Mutating a minibinder against a Bacillales TIGR02646 family protein

Target, a TIGR02646 family protein from Bacillales: MITLKKIDQPQILKDKSEEWKNDLLDYINKGEKPPESIVGRYRHKEIKEALKKETHHKCAYCESKITHIDFGHIEHIVPKSIIHEKTYDWQNLTLACGTCNTNKGTYYDKTMPLLNPYKDKPENEIIFLGPVPMPRPGSNIGIITIKKLKLNRPELLERRKELIDKIMPLLHLYEQTTNDSLRIQLYEDIIEYTKPDKEYSSMVKGVLDQLKITS

Starting binder, 72 residues: MYKEKIKEIRKAFADGDKNAFEKFVDLIIEVQMEGPSNNKAAKEVLKEIIKIASSYDKVFKIIKDNFIKLFK

Co-folded model of the target and the binder:
Amino acid sequence: MITLKKIDQPQILKDKSEEWKNDLLDYINKGEKPPESIVGRYRHKEIKEALKKETHHKCAYCESKITHIDFGHIEHIVPKSIIHEKTYDWQNLTLACGTCNTNKGTYYDKTMPLLNPYKDKPENEIIFLGPVPMPRPGSNIGIITIKKLKLNRPELLERRKELIDKIMPLLHLYEQTTNDSLRIQLYEDIIEYTKPDKEYSSMVKGVLDQLKITS
Amino acid sequence: MYKEKIKEIRKAFADGDKNAFEKFVDLIIEVQMEGPSNNKAAKEVLKEIIKIASSYDKVFKIIKDNFIKLFK
Repeated sequence: MITLKKIDQPQILKDKSEEWKNDLLDYINKGEKPPESIVGRYRHKEIKEALKKETHHKCAYCESKITHIDFGHIEHIVPKSIIHEKTYDWQNLTLACGTCNTNKGTYYDKTMPLLNPYKDKPENEIIFLGPVPMPRPGSNIGIITIKKLKLNRPELLERRKELIDKIMPLLHLYEQTTNDSLRIQLYEDIIEYTKPDKEYSSMVKGVLDQLKITS
Repeated sequence: MYKEKIKEIRKAFADGDKNAFEKFVDLIIEVQMEGPSNNKAAKEVLKEIIKIASSYDKVFKIIKDNFIKLFK
């Protein structure tokens, strides 16, 4: 999980978010179930495209790439079923893979919050031990985030190990080479994997820190 | 108490259990939750299961010597 920044609100939300909220709340205040045509307005294409951009085409939680094969889900940081007023709030929207979205479900607990990558610093709560995210000592946010989202699930662990296996030959060459020009090139190739737009970049940063390979 | 759970984790790694690393993290979380400031106990548990994992995983073989940083 990496720190994220909200980009400018997409035009559709600037134009419609207040109207959409009022329409939803009219049903809720009458004790009526709002129709999916009202609730599902947050799934507008402009909103999803903006969320893909700000998350670097990755799940906000596990950093798996969101591709045309994996559609990703618009994730309510505060669940829309808990606080209806936040259903169309840009600050409450992010992008998650199907598995992280399902595992989170409607979890909301102010005393044991999930890590919010827009407000928290993930590196203060979670440390990667190779491919394995662990809570930092004393981090309740780290514990609940890892457990609730199941960030050590086997399929995710396998994808992280595959990336490490891809990088490992570069790390071995970097350790062995004494040629200054080759060593610089290997370093630049390795550090590329720590960029925000790279899959599992927080894990790679953790591995490089543990191997004392720093910028 | 932790010795028995460490044996279960060793068996999970030896058996190729897909959930071995999840069991590893669950034990660390359990140690951290049992009392205020269990950092020493968590460090000893972590050292032992990193030693086990390094027998079965090449990334852990590389990082095993950096244990101290994991508790900061």

The target site has a nonpolar strand surface, including Ile127, Leu129, Val132 and Met134, bordered by loops and by helices that carry Lys147 and Lys161. The binder meets it mainly through helices 2 and 4. All structures and outcomes here are computed, and none is confirmed by experiment. Each variant is made from, and compared with, the best design so far, called the incumbent.

1. What does F67Y do, given that the binder's Phe67, in helix 4, has no consistent contact with the target? The modelled interaction stays about the same, and the mutation is not kept. Tyr67 rests against the target's Leu129 and Met134, but these new contacts bring no clear gain.

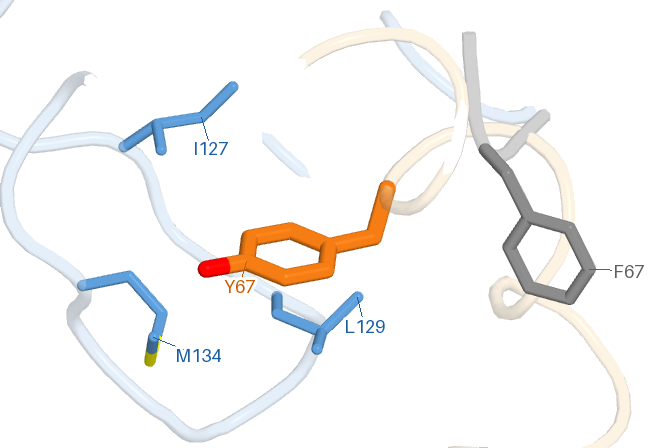
F67Y is shown near the target's Ile127, Leu129 and Met134, with the old side chain gray, the new one orange and target residues blue. Throughout, dashed lines are the polar contacts of just the one model drawn; only those that persist from model to model count as bonds in the text.

2. The binder's Phe24, in helix 2, only grazes the target's Met134, so what follows from F24K? This variant is expected to be a far weaker binder and is dropped. It cannot be placed reliably on the target. Phe24 may support the binder's own nonpolar packing, where a charged lysine would be costly to bury.

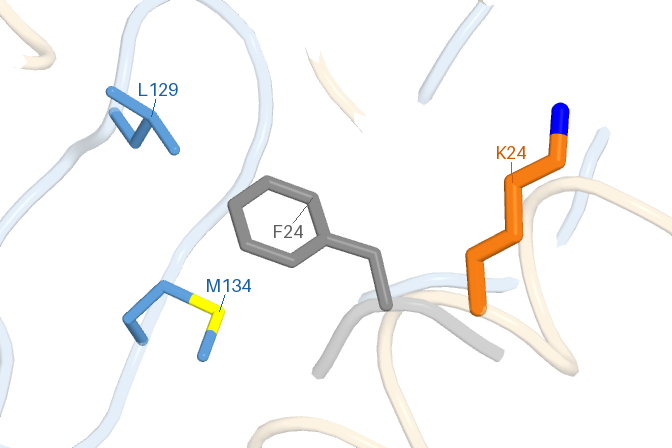
F24K is shown with the target's Leu129 and Met134.

3. Does N39H matter, when the binder's Asn39, in helix 3, makes no lasting target contact? Predicted binding is essentially unchanged, so the incumbent stays. Histidine also finds no steady partner, which suggests that the position lies outside the interface.

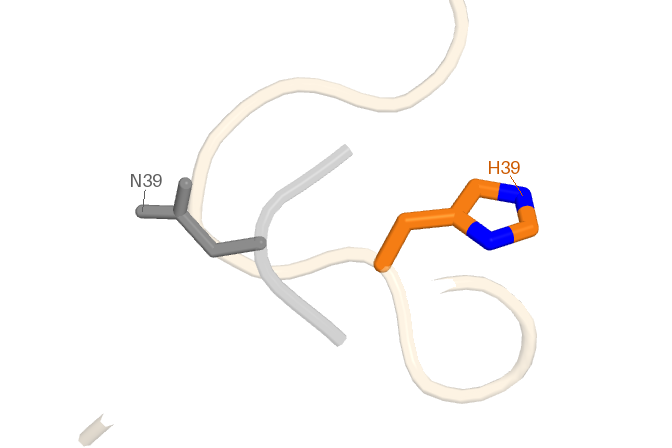
N39H is shown with the old binder laid onto the new pose and no target residue close enough to draw.

4. How does I29M/N39E/F60Y fare? In the incumbent, Ile29 of helix 2 lies against the target's Pro135, Ile143 and Lys147, binder Asn39 has no steady partner, and Phe60 of helix 4 brushes the target's Leu129. The modelled interaction gets much weaker, and all three mutations are discarded. No dependable pose emerges. Losing the compact fit of isoleucine may contribute, but this variant cannot separate the three effects.

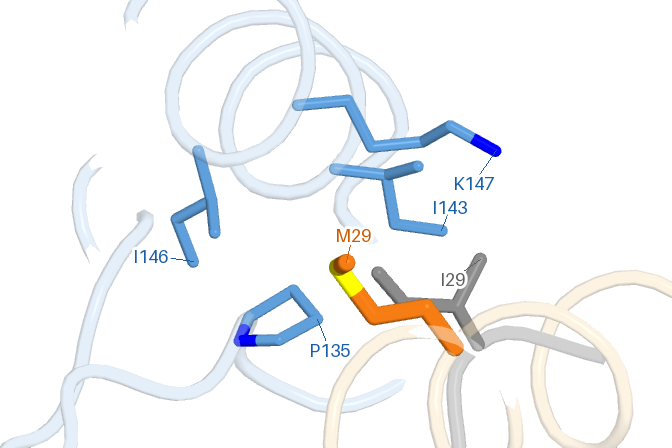
I29M is shown with the target's Pro135, Ile143, Ile146 and Lys147.

5. What happens with K18D/N19F/F21D, around the start of helix 2? The binder's Lys18 leans on the target's Pro154, which binder Asn19 just reaches, while binder Phe21 sits against the target's Val132, Leu157 and Lys161. A weaker binder is expected, and the incumbent stands. Asp18 now only skims Pro154, Phe19 settles against it, and Asp21 forms a salt bridge with Lys161. The pose shifts: binder Asp57 loses its own bridge to Lys161, and binder Ile29 trades the target's Ile143 and Lys147 for Met134. The new charge pair may be poor compensation for the lost aromatic packing, though no mutation is isolated.

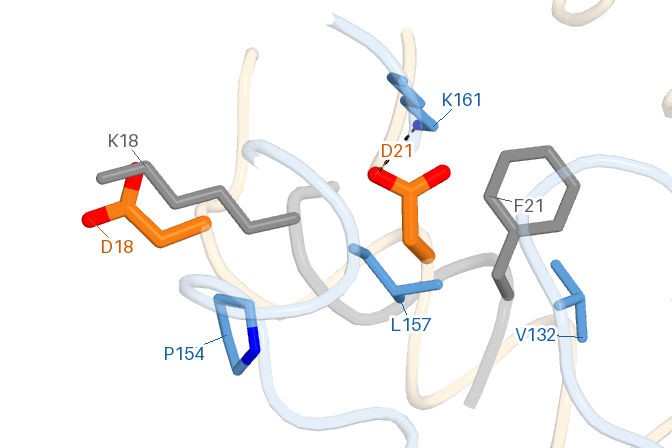
F21D and K18D are shown with the target's Val132, Pro154, Leu157 and Lys161.

6. In helix 2, the binder's Asp26 forms a salt bridge with the target's Lys147; what is the effect of D26A? The modelled interaction becomes far weaker, so aspartate stays. The variant has no trustworthy placement on the target. Alanine cannot pair with lysine, and that pairing plausibly helps to position the helix.

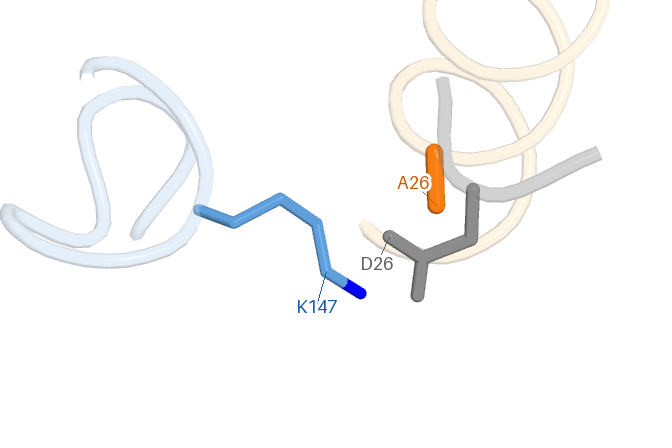
D26A is shown near the target's Lys147, with the variant laid onto the earlier design's pose.

7. What comes of V59L/I63A/F67Y, all in helix 4? Beforehand, binder Val59 touches the target's Ile164, binder Ile63 touches its Leu129 and Gly130, and binder Phe67 has no regular partner. The modelled interaction gets stronger, and this variant becomes the incumbent. Leu59 reaches the target's Gly130, Ile164, Met168, Val207 and Leu211, while Ala63 meets its Leu129 and Gln210. Tyr67 covers the target's Ile127, Leu129 and Met134 and hydrogen-bonds to the backbone of Pro135. Since F67Y alone changes little, the gain seems to need at least one of the other mutations. Perhaps leucine fills the nonpolar patch better while the small alanine lets the helix settle.

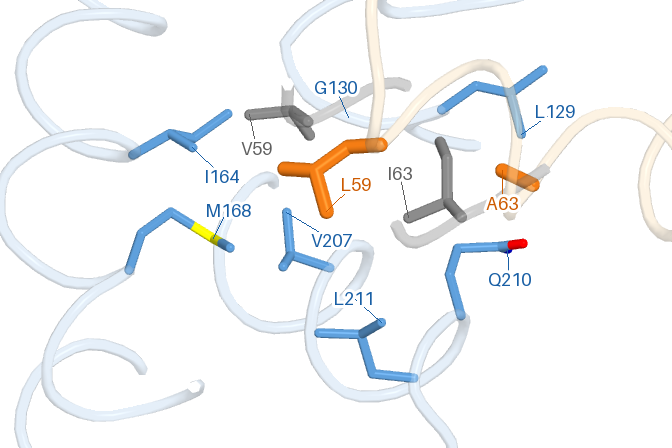
V59L and I63A are shown with the target's Leu129, Gly130, Ile164, Met168, Val207, Gln210 and Leu211.

8. The binder's Val25, in helix 2, nestles against the target's Met134 and Asn152; how does V25L compare? It is expected to be a much weaker binder and is set aside. Leucine keeps both partners and adds the target's Ile146, but binder Glu22 loses Asn152 and binder Met33 loses the target's Ile143. The longer side chain may act as a wedge that unseats its neighbours.

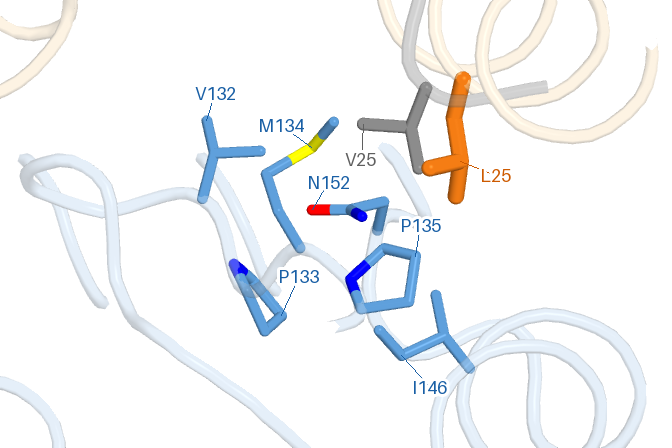
V25L is shown with target residues including Met134, Ile146 and Asn152.

9. What results from D26T/I62Q/Y67P? In this incumbent, Asp26 lightly touches the target's Lys147, Ile62 of helix 4 contacts the target's Leu211, and binder Tyr67 has its strand contacts and hydrogen bond. The modelled interaction weakens greatly, and nothing is carried forward. No reliable pose is found. Proline removes the aromatic ring and may distort helix 4, but the other mutations, including the lost charge at position 26, could share the blame.

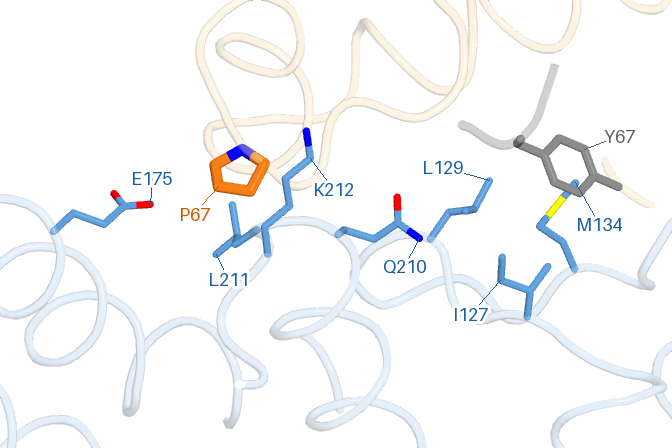
Y67P is shown laid onto the earlier design's pose, with target residues including Ile127, Leu129 and Met134.

10. What does I62E do, placing an acid where the binder's isoleucine rests on the target's Leu211? The variant is expected to be a stronger binder and takes over as incumbent. Glu62 hardly reaches Leu211, while binder Asp57 gains a contact with the target's Pro131. Glutamate may suit a partly exposed edge position, although the contacts do not clearly explain the gain.

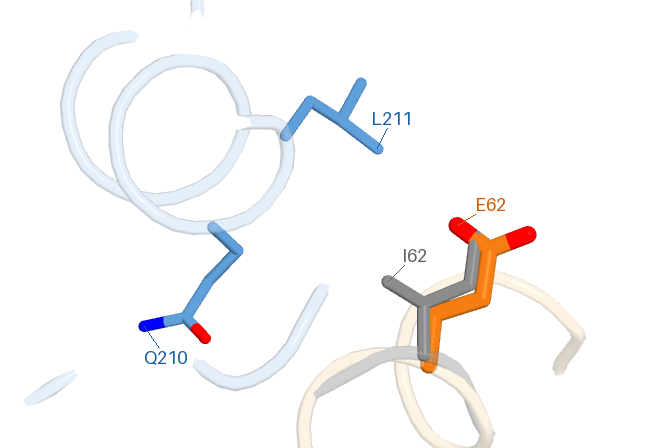
I62E is shown with the target's Gln210 and Leu211.

11. Near the end of helix 4, the binder's Leu70 lies against the target's Pro137; how does L70S fare? The modelled interaction gets weaker, and leucine is retained. Serine still touches Pro137, but binder Leu59 loses the target's Met168. A small polar group probably covers the proline ring less well and may hold the helix less firmly.

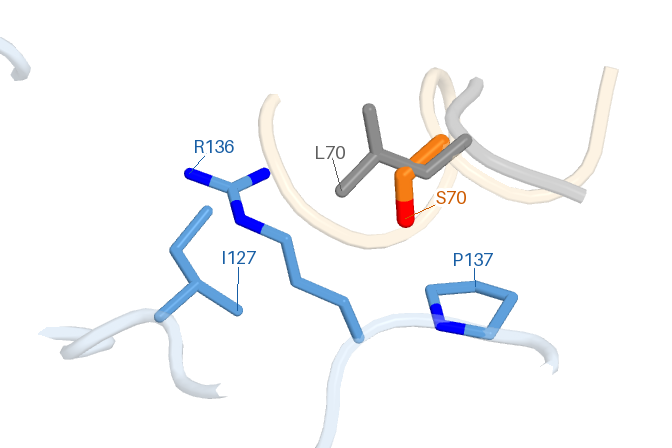
L70S is shown with the target's Ile127, Arg136 and Pro137.

12. What is the effect of F24M, now that the binder's Phe24 sits against the target's Met134? The modelled interaction gets much stronger, making this the incumbent. Met24 has no persistent target contact, and binder Ile29 loses the target's Pro135, so the contacts do not account for the result. Taken with F24K, it suggests that the position needs a nonpolar side chain, with flexible methionine perhaps fitting within the binder better than a rigid ring.

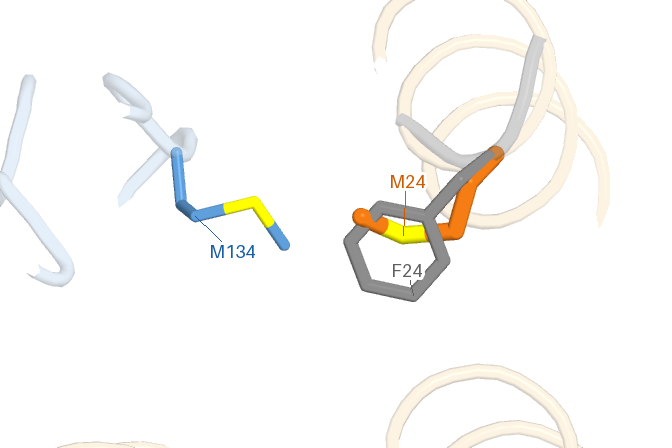
F24M is shown with the target's Met134.

13. Does K3D make a difference, reversing a charge in the binder's helix 1 where Lys3 has no stable target contact? The modelled interaction holds about level, and the mutation is left out. Asp3 likewise has no partner, probably being too remote to matter. Binder Tyr67 picks up the target's Pro137 without evident benefit.

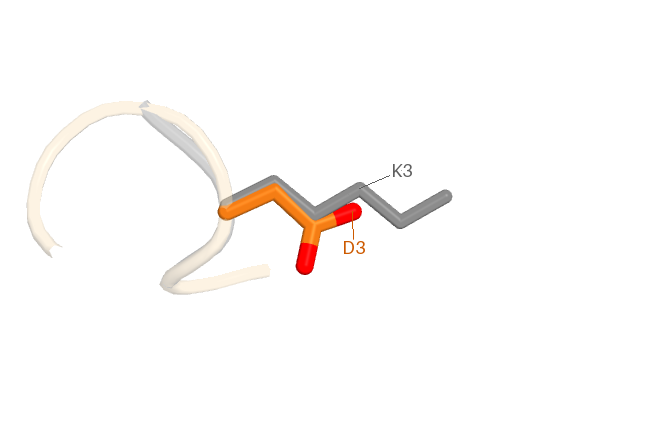
K3D is shown with no target residue close enough to draw.

14. How does I29M do on its own, with the binder's Ile29 touching the target's Ile143 and Lys147? A far weaker binder is expected, so isoleucine stays. Methionine keeps those partners and adds the target's Pro135 and Ile146, yet binder Asn66 loses a hydrogen bond to the target's Gln210. The longer chain may disturb the seating of the binder, which would also fit variant 4.

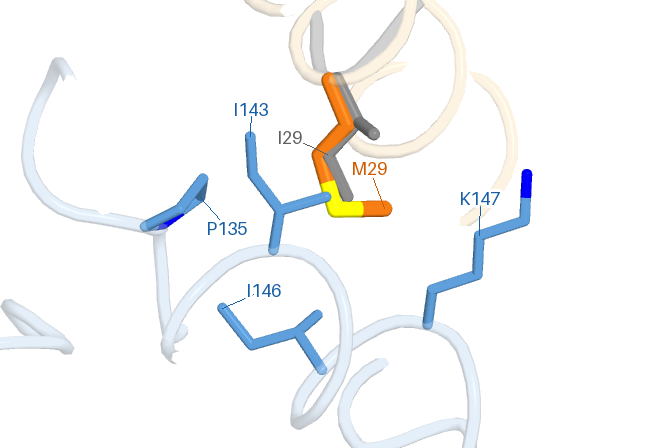
I29M is shown among the target's Pro135, Ile143, Ile146 and Lys147.

15. What follows from F21L/D57W/E62Y? Binder Phe21 covers the target's Val132 and Leu157, Asp57 in a binder loop meets the target's Pro131, and binder Glu62 skims its Leu211. The modelled interaction gets much weaker, and the incumbent remains. Leu21 keeps only Leu157, Trp57 still meets Pro131, and Tyr62 presses against Leu211. Reduced coverage at position 21, added bulk and the removal of two acids are all possible causes that cannot be told apart here.

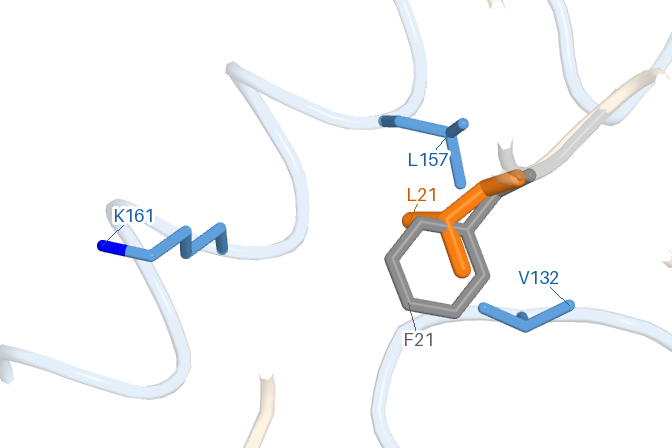
F21L is shown with the target's Val132, Leu157 and Lys161.

The best design overall is variant 12, which carries F24M/V59L/I62E/I63A/F67Y and is expected to be a far stronger binder than the starting design.

Its sequence: MYKEKIKEIRKAFADGDKNAFEKMVDLIIEVQMEGPSNNKAAKEVLKEIIKIASSYDKLFKEAKDNYIKLFK

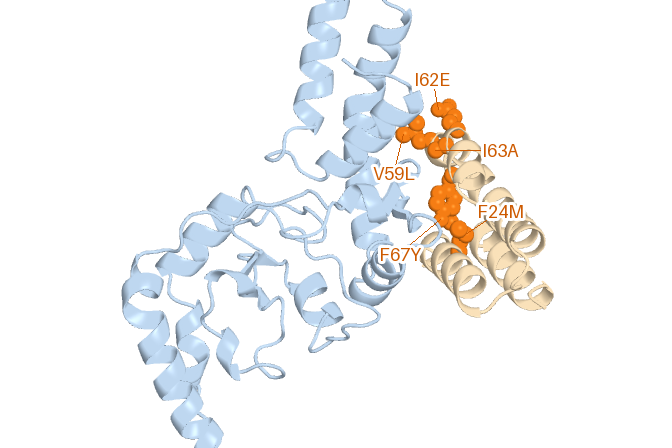
The whole final complex is shown with the target pale blue, the binder pale orange and the side chains that differ from the start as orange spheres.

The predictions favor a binder that covers this target's nonpolar surface with two closely fitted helices. On helix 2, they favor aromatic Phe21 over the target's Val132 and Leu157, although its replacements appear only in combinations. They also favor compact, branched Val25 and Ile29 against the target's Met134 and Ile143, and acidic Asp26 opposite its Lys147. On helix 4, Leu59, small Ala63 and Tyr67 are favored as a set, with leucine against the target's Ile164, Met168 and Val207, and tyrosine across the strand surface, bonded to the Pro135 backbone. Nonpolar Leu70 covers the target's Pro137.

Methionine at binder position 24 and glutamate at 62 improve predicted binding despite little direct contact. The predictions argue against lysine at 24, removing the acid at 26, serine at 70, and longer side chains at 25 or 29, where touching more of the target comes with a much weaker modelled interaction.